# Side-chain swaps in a minibinder against a GCN5-related N-acetyltransferase

The binder covers a mixed surface on a GCN5-related N-acetyltransferase from the Bacteroidota/Chlorobiota group. Two of the minibinder's helices lie across an exposed loop and a neighbouring helix, while its C-terminal tail runs among the target's strands. All structures and binding outcomes here come from prediction, and none has been measured.

Target sequence: MNLLNDNFRAEKLEKTDLSKLIGWAADEKTLIQWCGPVFNFPLTIEQLEKYFENTTGNEPSRIIFKSLNNENVMTGMCELGAVDRKFKTASICRVFVDPKFRGQGIADKLLCHVINYAFNELHLRRLELNVYSYNSAAIKSYERLGFIREGMKRKVTQYKDEFWDGYMYGLLKDEWKG

Starting binder, 78 residues: SRRDRRRFALTPADEEEFARLMRARDRDSRDDLYDMFQRFRRQSARAQAAGDRDALRTIQDRLFRIEDYLGLLFAFVV

A model of the two together, with the target as the first chain:
């Protein structure tokens, strides 16, 4: 029972949650923007099998968190990917908030949970992310969380005749305030 | 039969080239890996369309490994 009325919890993604991701990937552009080009539209359970398998075992290379509201509806997700336990780094990626629940600070809360997990549970020393240059709202959120821009990958993603630039960001454990 | 599924599987030559490029650690190998990533993406789409789950799974595993290596992971929607 949750005695705090903040309408937010974070838990690890479970196999039964994968069908929700299919519904969120409603068109090809969204799938590429959110999930990246490894997946093919339409997104299917078969495509998600290896992805989910990478989250299992003792030292998974991906750790995926979902956000839930007080009605136990999955409202968003965030992946901690490319986990490197030798160099103690990882990437934040595949951040999504269900459009029906946007504007409620869910992404910020979920990101804080994942960053805390990465630094305090996994003892990582550095987190990275890339964000497309057109996504000013996400950029503002990441900068507010303390991420620092480190560079730009020009025309890193192609969708049809569009080419998207990506800004590179980093955050060190010693910079994180909790 | 699994005959149609094997049309979309990675060849031994693909696997050897993949392993070589992932070891090489230089700019030319990164460019070649990006080209391989695009080729494997198209092959995975064909495997999905044909219902070849084994090929799809294997190709996507290699795509995830290239994605991680090249730093192609994006934090998209807030």
């Amino acid at each position: 029972m949750n005695l705090l009325n903040d309408n937010f919890r974070a838990e690890k993604l479970e196999k039964t949650d994968l069908s929700k991701l299919i519904g969120w990937a409603a068109d090809e552009k969204t799938l590429i923007q959110w999930c990246g080009p490894v997946f093919n539209f339409p997104l299917t359970i078969e495509q998600l099998e290896k992805y989910f398998e990478n989250t299992t075992g003792n030292e998974p290379s991906r750790i995926i968190f979902k956000s839930l509201n007080n009605e136990n509806v999955m409202t968003g997700m965030c992946e901690l990917g490319a986990v490197d336990r030798k160099f103690k780094t990882a990437s934040i990626c595949r951040v999504f908030v269900d459009p029906k629940f946007r504007g409620q600070g869910i992404a910020d809360k979920l990101l804080c949970h994942v960053i805390n997990y990465a630094f305090n549970e996994l003892h990582l020393r550095r987190l990275e992310l890339n964000v497309y240059s057109y996504n000013s709202a996400a950029i503002k959120s990441y900068e507010r969380l303390g991420f620092i821009r480190e560079g730009m990958k020009r025309k890193v993603t192609q969708y049809k005749d569009e080419f998207w630039d990506g800004y590179m960001y980093g955050l060190l454990k010693d910079e994180w305030k909790g | 039969s699994r005959r149609d599924r094997r049309r979309f599987a990675l060849t031994p030559a693909d696997e050897e080239e993949f392993a070589r490029l992932m070891r090489a650690r230089d700019r030319d190998s990164r460019d070649d890996l990006y080209d391989m990533f695009q080729r494997f993406r198209r092959q995975s789409a064909r495997a999905q369309a044909a219902g070849d789950r084994d090929a799809l799974r294997t190709i996507q595993d290699r795509l995830f490994r290239i994605e991680d290596y090249l730093g192609l992971l994006f934090a998209f929607v807030v």

Each trial modifies the incumbent, the best design so far. Swapped residues belong to the binder, and the partners they touch belong to the target.

## Trial 1: A45G, R53E, Q60N and L70F

Arg53 forms salt bridges with Glu46 and Glu49, and Gln60 hydrogen-bonds to Gln47 and the Val38 backbone. Ala45 and Leu70 only graze the target. Relative to the incumbent, the variant is predicted to bind far worse. It cannot be placed reliably, so its contacts are unknown, but a glutamate facing the target's acidic pair is a plausible liability.

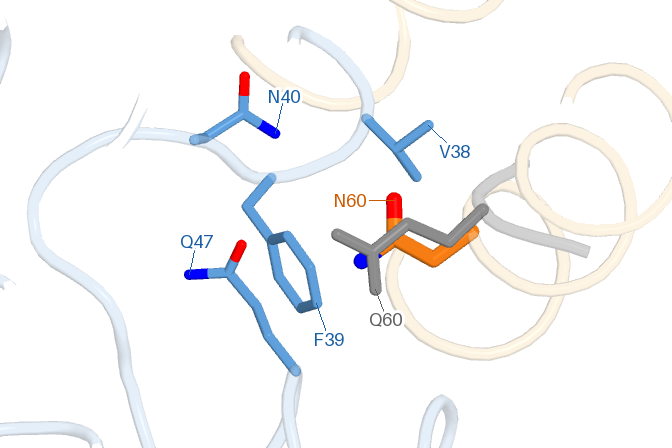
Q60N beside target Val38, Phe39, Asn40 and Gln47, with the old side chain gray, the new one orange and target residues blue. In every panel, a dashed line is a polar contact in that particular model; only those that persist from model to model count as bonds in the text.

## Trial 2: F37Y, R57E, L70R and L73Y

Phe37 rests on Pro37 and Val38, Arg57 pairs with Glu53, Leu70 brushes Lys153, and Leu73 covers Ser91 and Cys93. The predicted verdict is strongly destabilizing for binding. Tyr37 and Tyr73 retain the old contacts, and Tyr73 adds Ala82. Glu57, however, replaces a salt bridge with a like charge near Glu53, which may contribute.

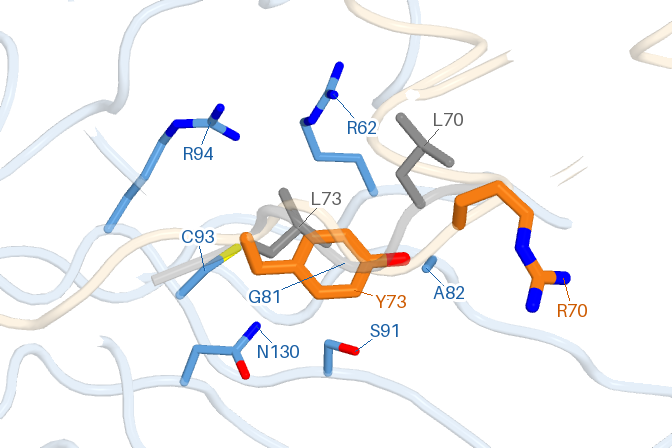
L73Y and L70R with target Arg62, Ala82, Ser91, Cys93 and Asn130.

## Trial 3: E67D and V78I

Glu67 touches Val38 and pairs with Arg94, while Val78 lies loosely near Arg102. The change seems to hurt predicted binding badly. Asp67 keeps the salt bridge, Ile78 engages Arg102, and binder Leu73 leaves Ser91. These modest shifts do not explain so large a loss.

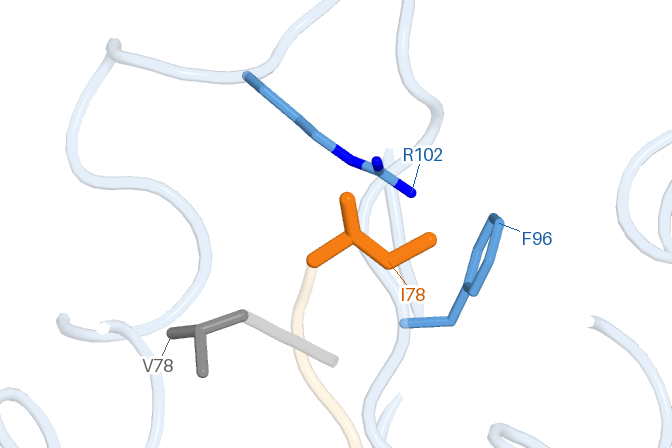
V78I near target Phe96 and Arg102, with the old binder laid onto the new pose.

## Trial 4: D68N and A75M

Asp68 forms a salt bridge with Arg62. Ala75 nestles against Ile92, Leu129 and Tyr142, its backbone bonded to Asn130. Predicted binding by the variant trails that of the incumbent. Neutral Asn68 gives up the salt bridge, and Met75 trades Leu129 for Val95. Either lost charge pairing or crowding could be responsible.

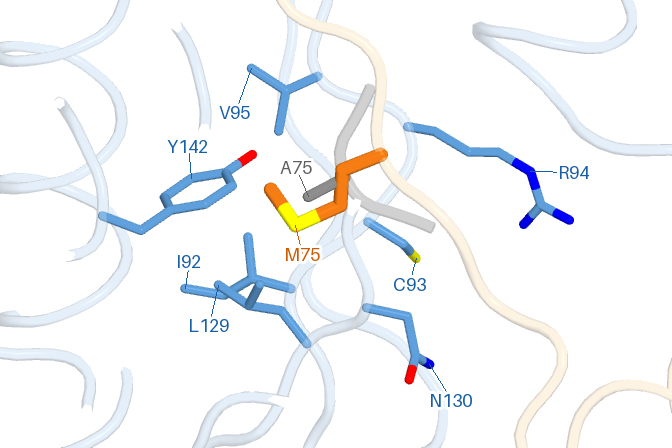
A75M among target Ile92, Val95, Leu129, Asn130 and Tyr142.

## Trial 5: R53K and D68Y

Arg53 pairs with Glu46 and Glu49, and Asp68 contacts Arg62 and Ala82. Once these swaps are made, the predicted interaction is strengthened, and the variant becomes the incumbent. Lys53 keeps only the Glu46 bridge. Tyr68 spreads over Ser61, Arg62, Gly81 and Ala82 and hydrogen-bonds to Arg62 and Glu79. A broad ring with a polar tip probably suits this patch, although neither swap is tested alone.

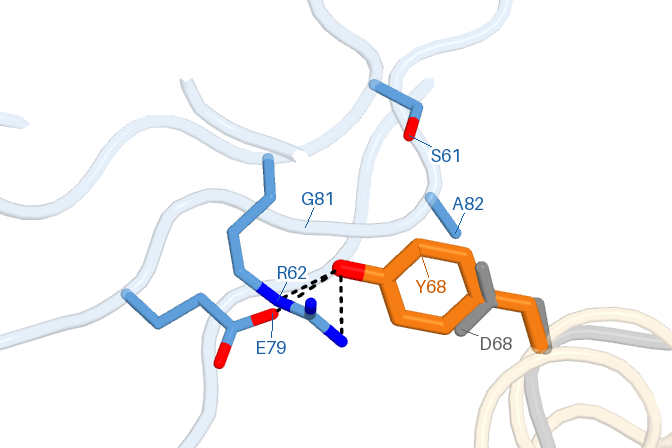
D68Y with target Ser61, Arg62, Glu79, Gly81 and Ala82.

## Trial 6: Y34K, F37R, F76L and V77L

Tyr34 grazes Val156, and Phe37 covers Pro37 and Val38. Phe76 meets Gln33, Trp34 and Phe96, while Val77 meets Val95 and Ala107. Against the new incumbent, predicted binding is far worse. No dependable arrangement emerges, though charged Arg37 would seem a poor match for a nonpolar patch.

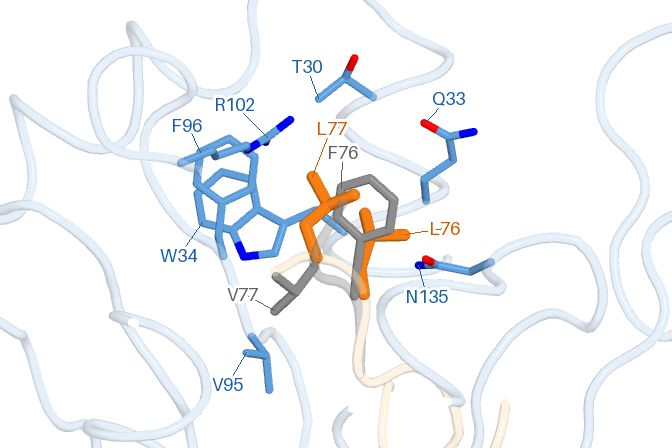
F76L and V77L near target Gln33, Trp34, Val95 and Phe96.

## Trial 7: F74L and A75L

Phe74 lies against Asn130, Val131, Tyr132 and Val156, and Ala75 against Tyr142. Their backbones bond to Arg94 and Asn130, respectively. The pair is computed to be strongly destabilizing for binding. Both backbone bonds disappear and Leu75 makes only glancing contacts, suggesting that its branched side chain pushes the tail out of place.

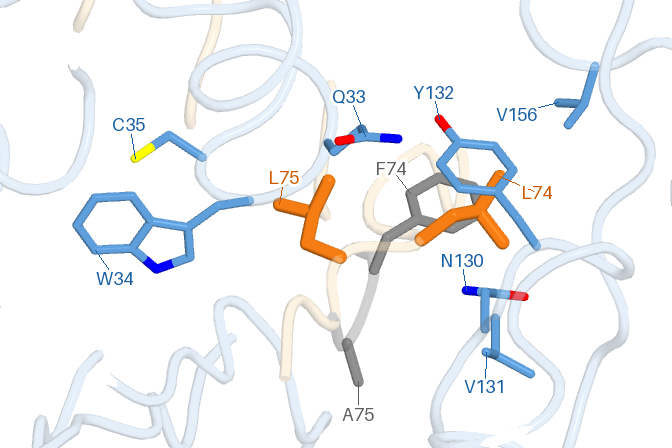
F74L and A75L with target Trp34, Asn130, Val131, Tyr132 and Val156.

## Trial 8: Y68H and G71Y

Tyr68 covers the patch around Arg62, and the Gly71 backbone bonds to Asn130 and Lys153. In the prediction, these swaps appear to hurt. Tyr71 preserves the backbone bonds, but His68 retains only Ala82. The smaller ring probably cannot span the patch as tyrosine does.

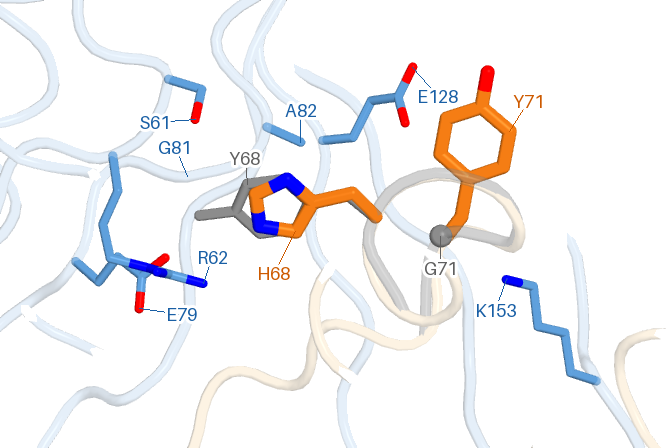
Y68H and G71Y with target Ser61, Arg62, Glu79, Ala82 and Lys153.

## Trial 9: S44N and L56Q

Ser44 hydrogen-bonds to Asn40, while Leu56 lightly touches Asn40 and Gln47. Modelled binding falls short of the incumbent's. Asn44 loses the bonding to Asn40, and Gln56 adds nothing. Binder Arg41 and Gln60 also lose hydrogen bonds, so the helices may sit less snugly on the target loop.

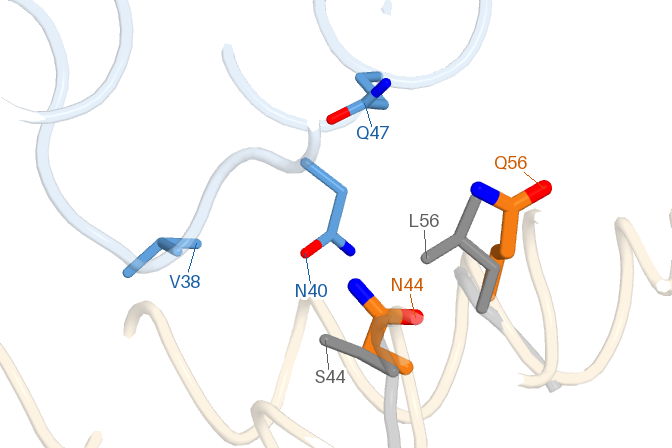
S44N and L56Q beside target Val38, Asn40 and Gln47.

## Trial 10: Q60M and F74L

Gln60 bonds to Val38 and Gln47, and Phe74 fills the space beside Tyr132. With both swapped, the predicted interaction is undermined. Met60 touches Phe39 and Gln47 without hydrogen bonding. Leu74 releases Val131 and Val156, plausibly because it offers less surface than a ring. Its backbone bond to Arg94 survives, hinting that A75L helped break that bond in trial 7.

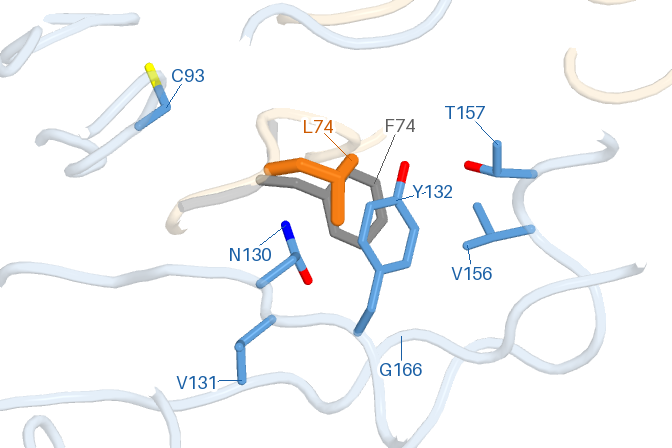
F74L with target Asn130, Val131, Tyr132 and Val156.

## Trial 11: A45V, L72M, F74D and F76L

Ala45 and Leu72 make only light contact, whereas Phe74 lies beside Tyr132 and Phe76 beside Trp34. Compared with the incumbent, the variant is expected to bind far worse. Met72 and Asp74 gain hydrogen bonds to Tyr132, but Asp74 abandons Val131 and Val156, and Leu76 keeps only Trp34. A carboxylate in a largely nonpolar site is a likely cost.

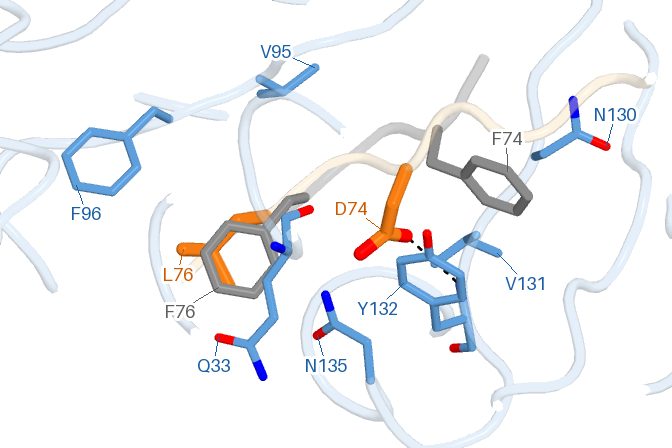
F74D and F76L near target Gln33, Phe96, Val131 and Tyr132.

## Trial 12: F64Y and A75W

Phe64 contacts Val38, Phe39 and Tyr51, and Ala75 sits against Asn130 and Tyr142. The computed effect is severely destabilizing for binding. Tyr64 keeps the same partners, but Trp75 moves to Arg94, and the backbone bonds at binder positions 74 and 75 are lost. The indole is probably too large for alanine's niche.

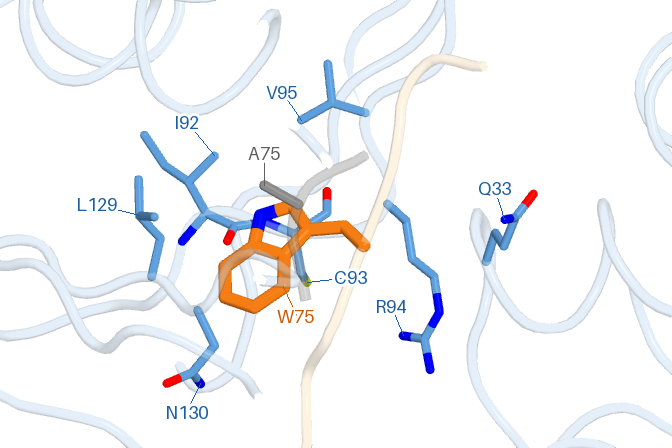
A75W among target Ile92, Arg94, Leu129 and Asn130.

## Trial 13: R57D, Q60L, F64L and L73E

Arg57 pairs with Glu53 but lies near like-charged Lys50. Gln60 and Phe64 flank Val38, and Leu73 covers Ser91 and Cys93. Together the swaps seem to do little to predicted binding, and the incumbent stays. Leu60 contacts Val38, Phe39, Gln47 and Lys50, Leu64 keeps Val38 and Tyr51, and Glu73 hydrogen-bonds to Ser91. These gains may offset the loss of salt bridges from binder positions 57 and 61.

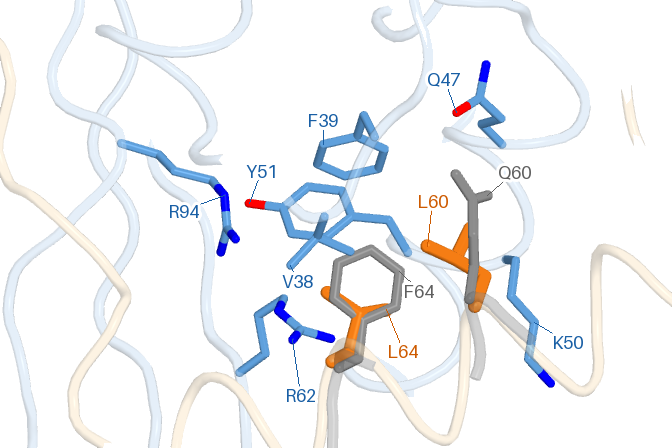
Q60L and F64L with target Val38, Phe39, Gln47, Lys50 and Tyr51.

## Trial 14: Q60L, F64L, F76S and V77G

Gln60 and Phe64 again start beside Val38. Phe76 touches Gln33, Trp34 and Phe96, and Val77 touches Val95 and Ala107. Predicted binding surpasses that of the incumbent, and all four swaps are carried forward.

The leucines repeat their trial 13 contacts. Ser76 hydrogen-bonds to the Tyr132 backbone, while its own backbone bonds to Asn135. Gly77 pairs backbones with Val95, which binder Val78 now also touches. Small residues may let the tail settle closer. Comparison with trial 13 points toward the tail, though that trial's charged swaps could have masked a benefit from the leucines.

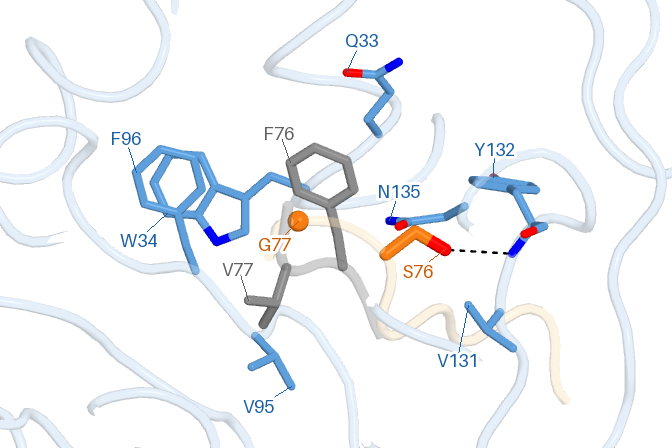
F76S and V77G with target Trp34, Val95, Phe96, Tyr132 and Asn135.

## Trial 15: Q48E, E67Y, G71N and A75M

Gln48 bonds to Pro42 and Gln47, and Glu67 pairs with Arg62 and Arg94. Gly71 and Ala75 both anchor their backbones to Asn130. Once these swaps are made, the predicted interaction is greatly weakened. The complex is too uncertain to read, but removing Glu67's charge and crowding position 75 are both plausible causes.

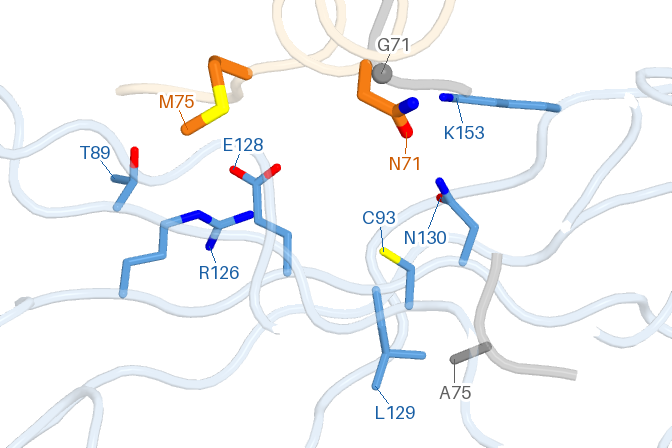
A75M and G71N near target Cys93, Leu129, Asn130 and Lys153, with the variant laid onto the earlier design's pose.

## The resulting design

The best design is that of trial 14, carrying R53K, Q60L, F64L, D68Y, F76S and V77G. Its interface is modelled with confidence, and it is predicted to bind better than the starting binder.

Final sequence: SRRDRRRFALTPADEEEFARLMRARDRDSRDDLYDMFQRFRRQSARAQAAGDKDALRTILDRLLRIEYYLGLLFASGV

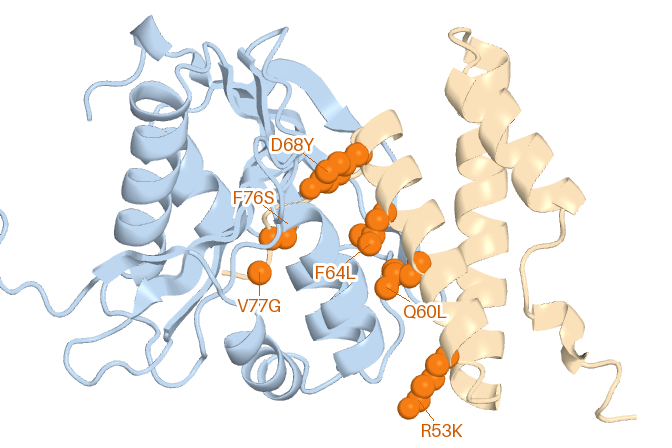
The final complex, with the target pale blue, the binder pale orange and side chains that differ from the start as orange spheres.

## What the target wants from a binder

Because the swaps come in groups, preferences at single positions remain inferences. The predictions favor a tail whose backbone can bond to target Arg94, Val95 and Asn130. On the binder, that means phenylalanine at 74 and alanine at 75, followed by small, flexible residues such as Ser76 and Gly77.

Along the helices, the predictions favor nonpolar binder residues at 37, 60 and 64 around target Val38, with Ser44 and Gln48 supplying hydrogen bonds. Binder Tyr68 suits the patch around target Arg62 and Glu79. Binder Lys53, Asp61 and Glu67 complement the charges of target Glu46, Lys50 and the Arg62/Arg94 pair, respectively.

The swaps to avoid are those that enlarge binder position 75, remove the ring at 74, or put histidine or asparagine at 68, since every variant containing one is predicted to bind worse. An acid at binder position 53, facing the target's glutamates, is also suspect.